# Nanobody changes against a Roseobacteraceae receiver domain

The target is a response regulator receiver domain-containing protein from Roseobacteraceae.

Target sequence: MNGKKAFSSRMKVLVVESNQPLAGIWQKHLERHGVEVVLASGYDDATDNLREADFNVLILDAALEDGSALSVADFASYRRPECDVIFVSKNSFFSDGSIFKLCANARAHVSSATKPEDLATMVLHYGQRNS

Starting design, a nanobody numbered sequentially along the chain: QVQLQESGGGLVQAGGSLRLSCAASGRINSNSALAWFRQTPGKEREFVAAIFLLNGRTLYADSVKGRLTISRGNAKNTVSLQMNVLKPDDTAVYYCAAIIETKDGIDDYWGQGTQVTVSS

Computed backbone of the complex, before any changes:
Amino acid sequence: MNGKKAFSSRMKVLVVESNQPLAGIWQKHLERHGVEVVLASGYDDATDNLREADFNVLILDAALEDGSALSVADFASYRRPECDVIFVSKNSFFSDGSIFKLCANARAHVSSATKPEDLATMVLHYGQRNS
Amino acid sequence: QVQLQESGGGLVQAGGSLRLSCAASGRINSNSALAWFRQTPGKEREFVAAIFLLNGRTLYADSVKGRLTISRGNAKNTVSLQMNVLKPDDTAVYYCAAIIETKDGIDDYWGQGTQVTVSS
Repeated sequence: MNGKKAFSSRMKVLVVESNQPLAGIWQKHLERHGVEVVLASGYDDATDNLREADFNVLILDAALEDGSALSVADFASYRRPECDVIFVSKNSFFSDGSIFKLCANARAHVSSATKPEDLATMVLHYGQRNS
Repeated sequence: QVQLQESGGGLVQAGGSLRLSCAASGRINSNSALAWFRQTPGKEREFVAAIFLLNGRTLYADSVKGRLTISRGNAKNTVSLQMNVLKPDDTAVYYCAAIIETKDGIDDYWGQGTQVTVSS
């Protein structure tokens, strides 16, 4: 019997993903761990959420339909410097990790083929760093 | 397909100044960033400076703040790096990079580099 998330406010995660079924899968796995999840699909709703609330972790698809992933990451680094960013993409296209230099908040770059439960575990790890 | 060409490198005395330029060709959307990196033999490539094309925001490595300035050039998709108060430790090959969002994620493209040598 294990309810070990006892001593701080609930971890809060923003998922920025234009593929709504995929976002829902990630949301489900995170919520099983007691994480509060907010979904956004592009720049406008992502930045609206970042203006209005703190998040421990931002899960950011690098291939948003509106082409806004870099702009969302930049806004997050400026507006919410304590929010850790995890980039997700279908392929690893970064030759030497240069994206981590452009976004001070970036903590990981993972494949979208990563199992949702493994992604959830990674999110829990990074989110605990701020508690 | 993006191609990048650096220019303006050379030999300069310590304390001097140099201006690098980079011209990018191909399709670069407003959600992209243009950046400068540098590398000395036997060391990893080091970030220097970047400019985000959507909003003009700039970012600098701590080691170069106050001495190096990235700015957009007059021509489309051109950036410059103004380098002041140069030190021997600034000696490196300087690379221009474009960090571009695609349908499959974020990709980077690199120029061939331009040598900067700072003599004591």

Both the structures and the calls of better or worse on this page are computed estimates of interface quality, and no experiment stands behind them.

## 1. p.Leu54Ser with p.Gly105Trp

p.Leu54Ser, p.Gly105Trp: probably a worse binder than the starting design, which is the first running best and stays so. Leu54 is in CDR2 and makes only slight contact with the target's Ser71. Gly105 is in CDR3 and lightly touches the target's Ala62 and Ala63. The variant has no reliably modelled pose, so its new contacts can't be read. A large Trp may crowd the space that Gly leaves open beside the two alanines, but the changes come as a pair and neither can be blamed alone.

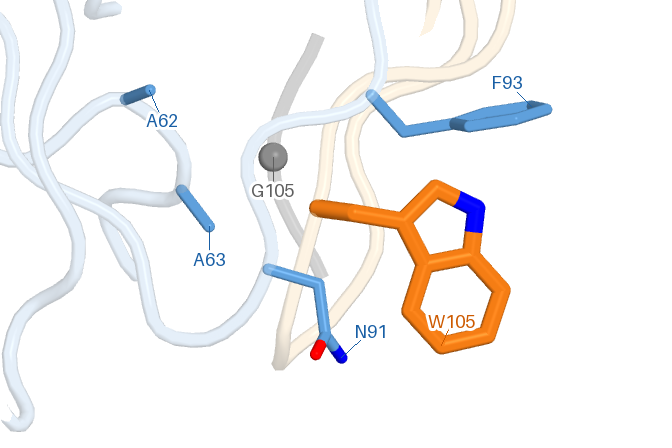
Close-up of p.Gly105Trp, with the old side chain in gray, the new one in orange and the target's Ala62, Ala63, Asn91 and Phe93 in blue. Here and below, any dashes link polar atoms that lie close in one sampled model; the text goes by what most predictions agree on, which may be fewer bonds.

## 2. p.Leu54Thr with p.Glu101Lys

Against the target, the p.Leu54Thr, p.Glu101Lys variant is predicted to perform worse than the running best, which is kept. Leu54 has little to lose, as before. Glu101, in CDR3, has much more: it packs against the target's Gly67 and Ala69, and its side chain hydrogen-bonds to the backbone of Ser68, Ala69 and Leu70. No dependable pose comes out for the variant. Lys is longer than Glu and carries the opposite charge, so it probably can't replace those hydrogen bonds, though the paired change at 54 leaves the cause open.

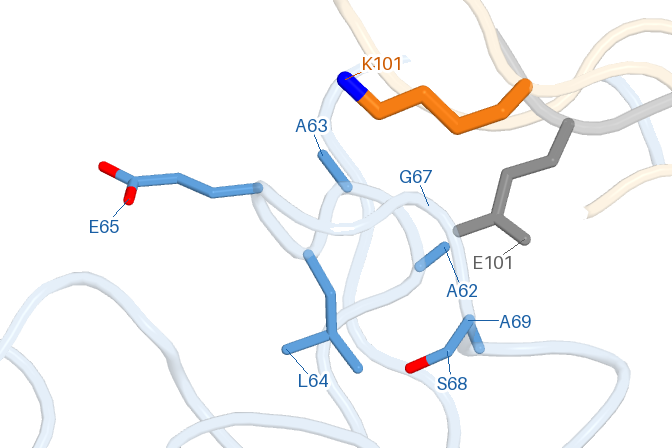
Close-up of p.Glu101Lys beside the target's Ala62, Ala63, Leu64, Glu65, Gly67, Ser68 and Ala69.

## 3. p.Leu59Phe with p.Thr102Ile

Swap in p.Leu59Phe and p.Thr102Ile and the nanobody ends up, by prediction, a weaker binder; the running best is unchanged. Leu59, in CDR2, packs against the target's Leu102. Thr102, in CDR3, only brushes the target's Ala62 and Ala63. The model isn't sure how this variant sits. Phe is bulkier than Leu and may fit poorly against Leu102, but this pair doesn't show which change matters.

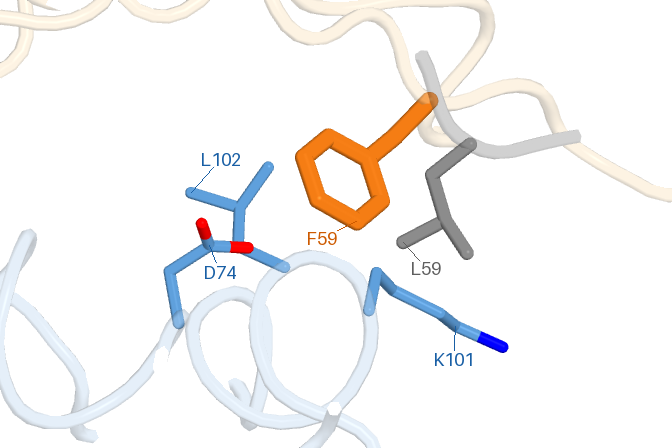
Close-up of p.Leu59Phe beside the target's Asp74, Lys101 and Leu102.

## 4. p.Phe52Asn

With p.Phe52Asn, the predicted hold of the binder on the target loosens, and the running best stays in place. Phe52 is in CDR2, where its ring lies against the target's Asp74. The Asn52 variant has no pose clear enough to list contacts from. Asn is smaller and has no aromatic ring, so the likely cost is the broad contact surface that Phe provides.

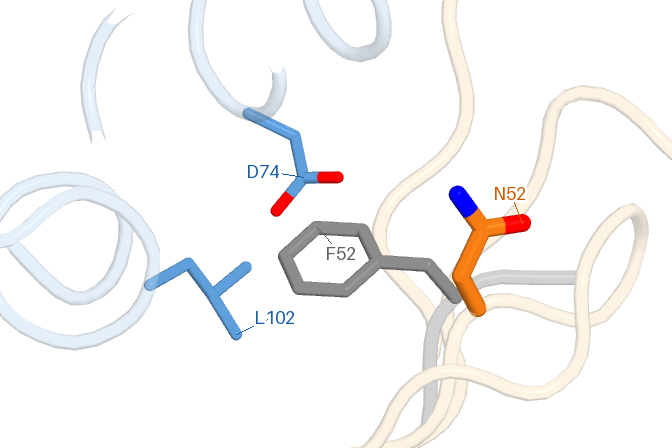
Close-up of p.Phe52Asn, with the variant laid onto the earlier design's pose, beside the target's Asp74 and Leu102.

## 5. p.Leu59Phe

p.Leu59Phe: probably a worse binder, so the running best carries on. This is the CDR2 change from variant 3, now without p.Thr102Ile. Leu59 again starts out packed against the target's Leu102, and again the variant's placement is too uncertain to read. Phe59 is thus predicted to be harmful by itself, which fits the idea that the larger ring is a poor match here. Whether Ile102 added to the earlier loss remains unknown.

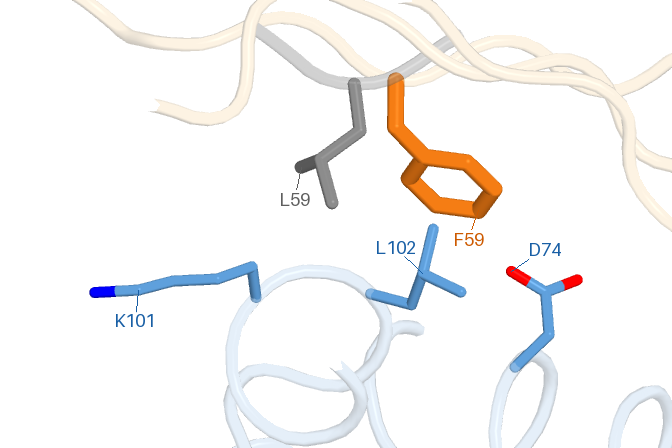
Close-up of p.Leu59Phe as a single change, beside the target's Asp74, Lys101 and Leu102.

## 6. p.Phe52Leu with p.Leu59Tyr

Against the target, the p.Phe52Leu, p.Leu59Tyr variant is expected to perform worse than the running best, which remains the base. Both positions are in CDR2: Phe52 packs on the target's Asp74, and Leu59 on its Leu102. With both changed, the model settles on no convincing arrangement. Tyr59 brings back an aromatic ring of about the size of Phe, so bulk may again be the trouble, but the loss of the ring at 52 could equally contribute.

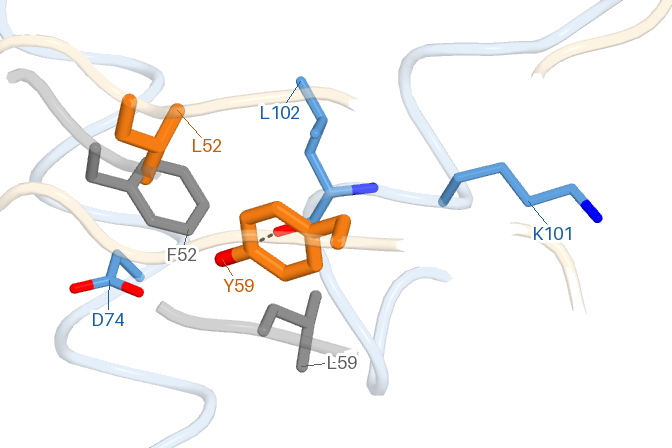
Close-up of p.Leu59Tyr and p.Phe52Leu beside the target's Asp74, Lys101 and Leu102.

## 7. p.Leu59Gln

Swap in p.Leu59Gln and the nanobody is predicted to bind about as well as the running best, which is not replaced. Leu59 packs on the target's Leu102; Gln59 gives that up and forms a hydrogen bond to the target's Ser77 instead. Nearby, the binder's Arg57 no longer packs on the target's Asp74. The new polar contact probably offsets the lost packing. Gln is also closer to Leu in size than Phe or Tyr is.

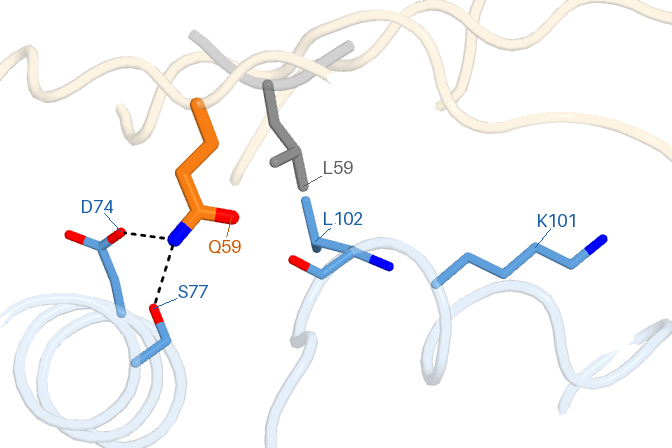
Close-up of p.Leu59Gln beside the target's Asp74, Ser77, Lys101 and Leu102.

## 8. p.Ile106Thr

With p.Ile106Thr, the modelled hold on the target loosens, and the running best is retained. Ile106, in CDR3, sits among greasy residues of the target, packing on Ala62, Leu70 and Phe94. The Thr106 variant yields no pose firm enough to compare. Thr is smaller and more polar than Ile, so it probably fills this hydrophobic spot less well.

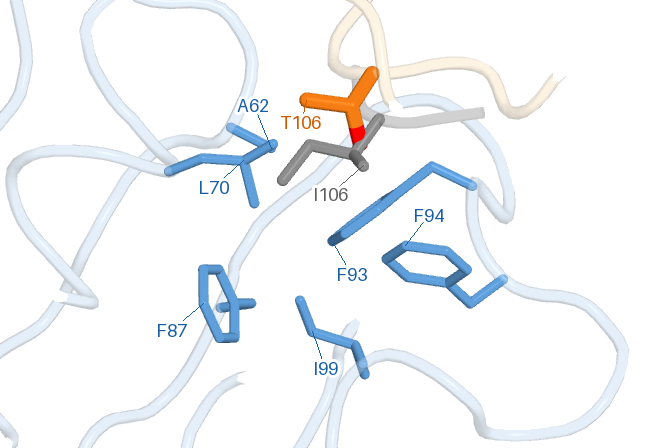
Close-up of p.Ile106Thr beside the target's Ala62, Leu70, Phe87, Phe93, Phe94 and Ile99.

## 9. p.Asp104Gln

p.Asp104Gln: probably a neutral change, and the running best stands. Asp104, in CDR3, has only faint contact with the target's Ala63, Ser89, Lys90 and Asn91. Gln104 keeps the light touch on Ala63 and Asn91. Elsewhere, the binder's Glu101 gains packing on the target's Leu70, and the binder's Asp108 no longer lies close to the like-charged Asp96 of the target. Such a lightly engaged position probably has little influence on binding.

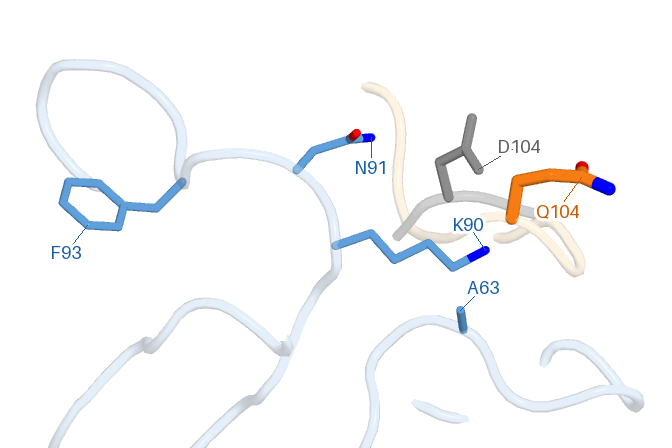
Close-up of p.Asp104Gln beside the target's Ala63, Lys90, Asn91 and Phe93.

## 10. p.Arg57Gln

Against the target, the p.Arg57Gln variant is predicted to perform worse than the running best, so it isn't carried forward. Arg57, in CDR2, packs on the target's Asp74 and forms a salt bridge with it. The variant's own pose is too doubtful to describe. Gln has no charge and can't make a salt bridge, which is the likely reason for the loss.

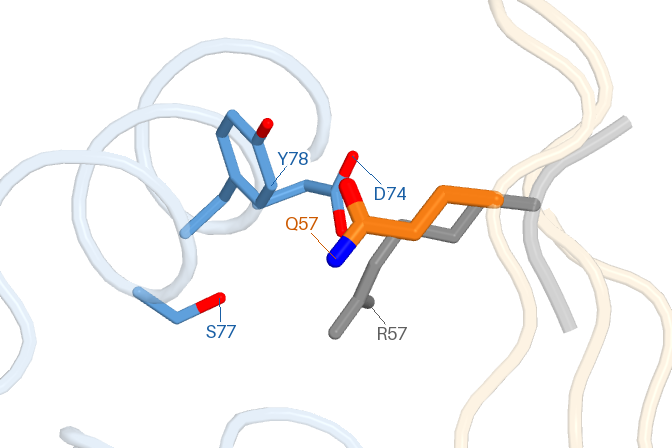
Close-up of p.Arg57Gln beside the target's Asp74, Ser77 and Tyr78.

## 11. p.Glu101Asp

Swap in p.Glu101Asp and the nanobody ends up, by prediction, a far stronger binder; this variant becomes the running best. Glu101 packs on the target's Gly67 and Ala69 and hydrogen-bonds to the backbone of Ser68, Ala69 and Leu70. Asp101 keeps the bonds to Ala69 and Leu70, drops the one to Ser68, and packs on all four residues from Gly67 to Leu70. The binder's Phe37 also gains packing on the target's Leu102, while its Arg45 loses a salt bridge with the target's Asp96. The shorter acid probably fits closer against this stretch.

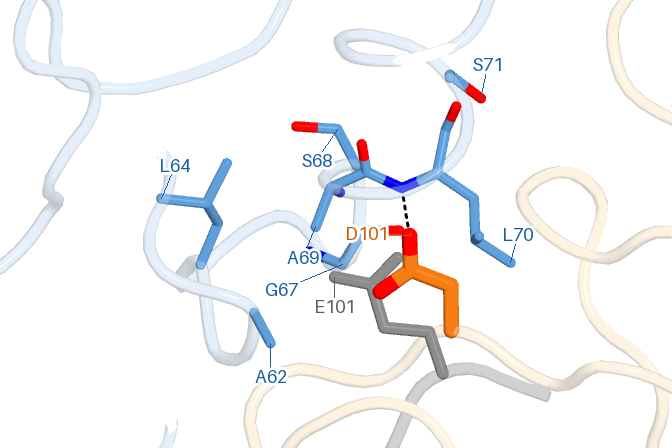
Close-up of p.Glu101Asp beside the target's Ala62, Leu64, Gly67, Ser68, Ala69, Leu70 and Ser71.

## 12. p.Ile106Trp

With p.Ile106Trp, the predicted hold on the target loosens, and the Asp101 design remains the running best. There, Ile106 packs on the target's Ala62 and Leu70. Trp106 leaves Ala62 but reaches Ala69, Leu70, Phe87, Phe94 and Ile99 of the target, while the binder's Phe37 loses its packing on Leu102. Broader contact at 106 doesn't explain a worse result. Trp may simply be too large to settle here without strain.

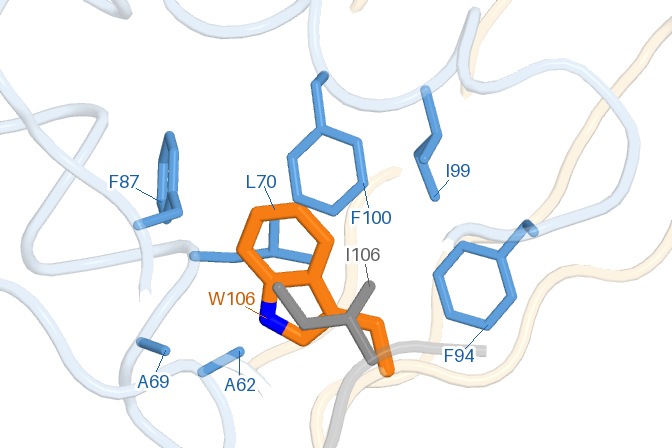
Close-up of p.Ile106Trp beside the target's Ala62, Ala69, Leu70, Phe87, Phe94, Ile99 and Phe100.

## 13. p.Asn31His

p.Asn31His: probably a much better binder, and the new running best. Asn31, in CDR1, packs on the target's Gly67 and hydrogen-bonds to the backbone of Asp66 and Gly67. His31 trades those bonds for one to Ser71 and packs on Tyr43, Gly67, Ser68 and Ser71. The binder's Phe52 gains packing on the target's Leu70, though Phe37 loses Leu102. His probably helps because its larger aromatic ring covers more of the target while still hydrogen-bonding.

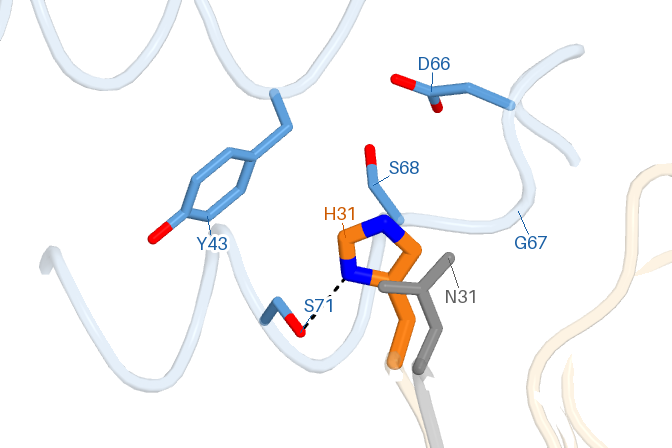
Close-up of p.Asn31His beside the target's Tyr43, Asp66, Gly67, Ser68 and Ser71.

## 14. p.Thr102Ser with p.Lys103Asp

Against the target, the p.Thr102Ser, p.Lys103Asp variant is predicted to perform on a par with the running best, which is kept. Both residues are in CDR3. Position 102 grazes the target's Ala62, Ala63, Leu64 and Gly67 with either side chain, and position 103 packs on the target's Glu65 with either one. The near-identical contacts fit a neutral result, although Asp next to Glu65 might have been expected to cost something through like charge.

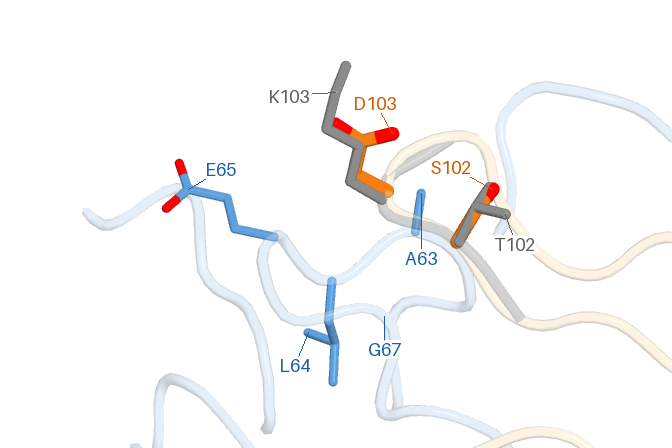
Close-up of p.Lys103Asp and p.Thr102Ser beside the target's Ala63, Leu64, Glu65 and Gly67.

## 15. p.Asp101Ser with p.Lys103Arg

Swap in p.Asp101Ser and p.Lys103Arg and the nanobody ends up, by prediction, a stronger binder, which becomes the running best. Asp101 packs along the target's Gly67 to Leu70 and bonds to the backbone of Ala69 and Leu70. Ser101 packs only on Leu70 but hydrogen-bonds to the backbone of Gly67, Ala69 and Leu70. Lys103 packs on the target's Glu65; Arg103 does too, and adds a salt bridge. The binder's Ile106 also gains packing on Ala69. The opposite charges at 103 and Glu65 are a plausible source of the gain, but the two changes aren't separated.

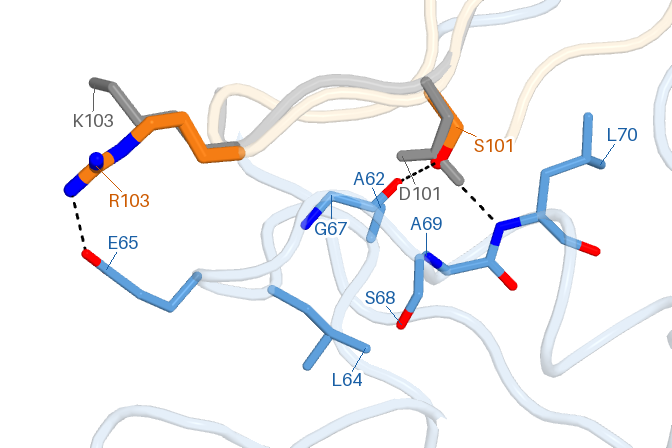
Close-up of p.Asp101Ser and p.Lys103Arg beside the target's Ala62, Leu64, Glu65, Gly67, Ser68, Ala69 and Leu70.

## 16. p.Arg103Leu with p.Ile106Trp

With p.Arg103Leu and p.Ile106Trp, the modelled hold on the target loosens, and the running best is not replaced. Arg103 packs on the target's Glu65 and forms a salt bridge with it; Leu103 merely skims Ala63. Ile106 packs on Ala62, Ala69, Leu70 and Phe94, whereas Trp106 packs on Ala62, Ala69, Phe87, Phe93 and Ile99. The binder's Ser101 also loses its hydrogen bonds to the backbone of Ala69 and Leu70. Leu can't form a salt bridge, which probably hurts, but Trp106 shares the blame to an unknown degree.

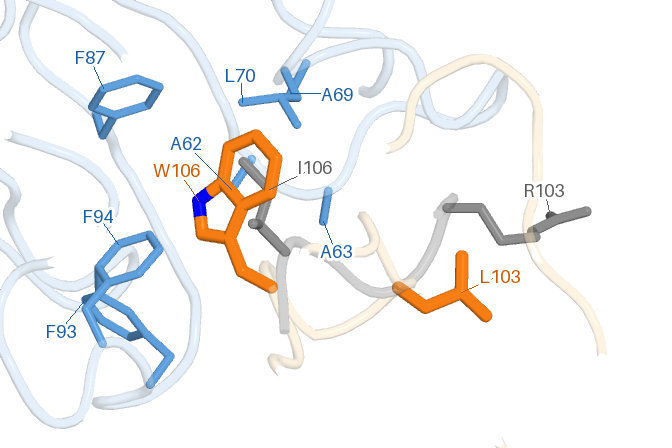
Close-up of p.Ile106Trp and p.Arg103Leu beside the target's Ala62, Ala63, Ala69, Leu70, Phe87, Phe93 and Phe94.

## Overall best

The best design is the one from variant 15, predicted to be far better than the start. It carries His31, Ser101 and Arg103.

Final design: QVQLQESGGGLVQAGGSLRLSCAASGRINSHSALAWFRQTPGKEREFVAAIFLLNGRTLYADSVKGRLTISRGNAKNTVSLQMNVLKPDDTAVYYCAAIISTRDGIDDYWGQGTQVTVSS

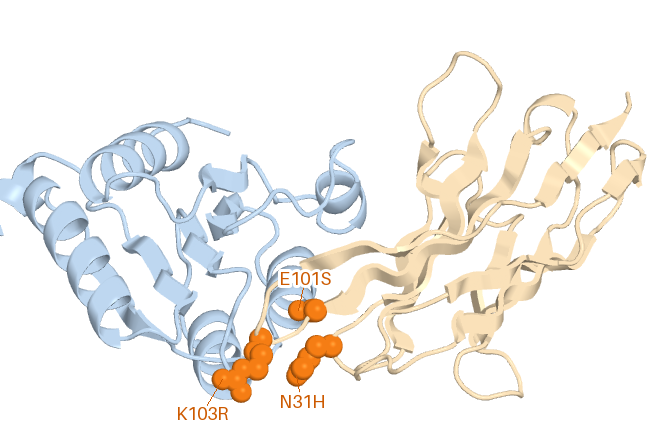
The whole final complex, with the target in pale blue, the binder in pale orange and the side chains that differ from the start as orange spheres.

## What this target wants from a binder

The predictions favor a binder that combines hydrophobic packing, well-placed positive charge and a compact polar residue in CDR3.

The packing centers on the target's Leu70 and Leu102. Ile106 suits its place: smaller, polar Thr and larger Trp both come out worse. Leu59 is best kept from becoming Phe, and Tyr looks doubtful too, though it was only tried with another change; Gln is tolerated. Phe52 should stay aromatic, since Asn is predicted to weaken binding.

Charge matters where the target is acidic. Arg57 pairs with Asp74, and losing its charge is costly. Arg103 pairs with Glu65 in the best design, but its benefit is not isolated, and Asp was neutral there alongside p.Thr102Ser.

Position 101 faces the target's stretch from Gly67 to Leu70 and wants a short side chain that can hydrogen-bond to the backbone. Asp is a large predicted gain over Glu; Ser appears in a further gain, shared with Arg103. Long, positive Lys is best avoided, with the caution that it came with another change. At position 31, His serves better than Asn by packing and hydrogen-bonding near Ser71.

Position 104 offers little to gain from Gln. Polar residues at 54 and Trp at 105 appeared only in weaker pairs, so the case against them is suggestive, not settled.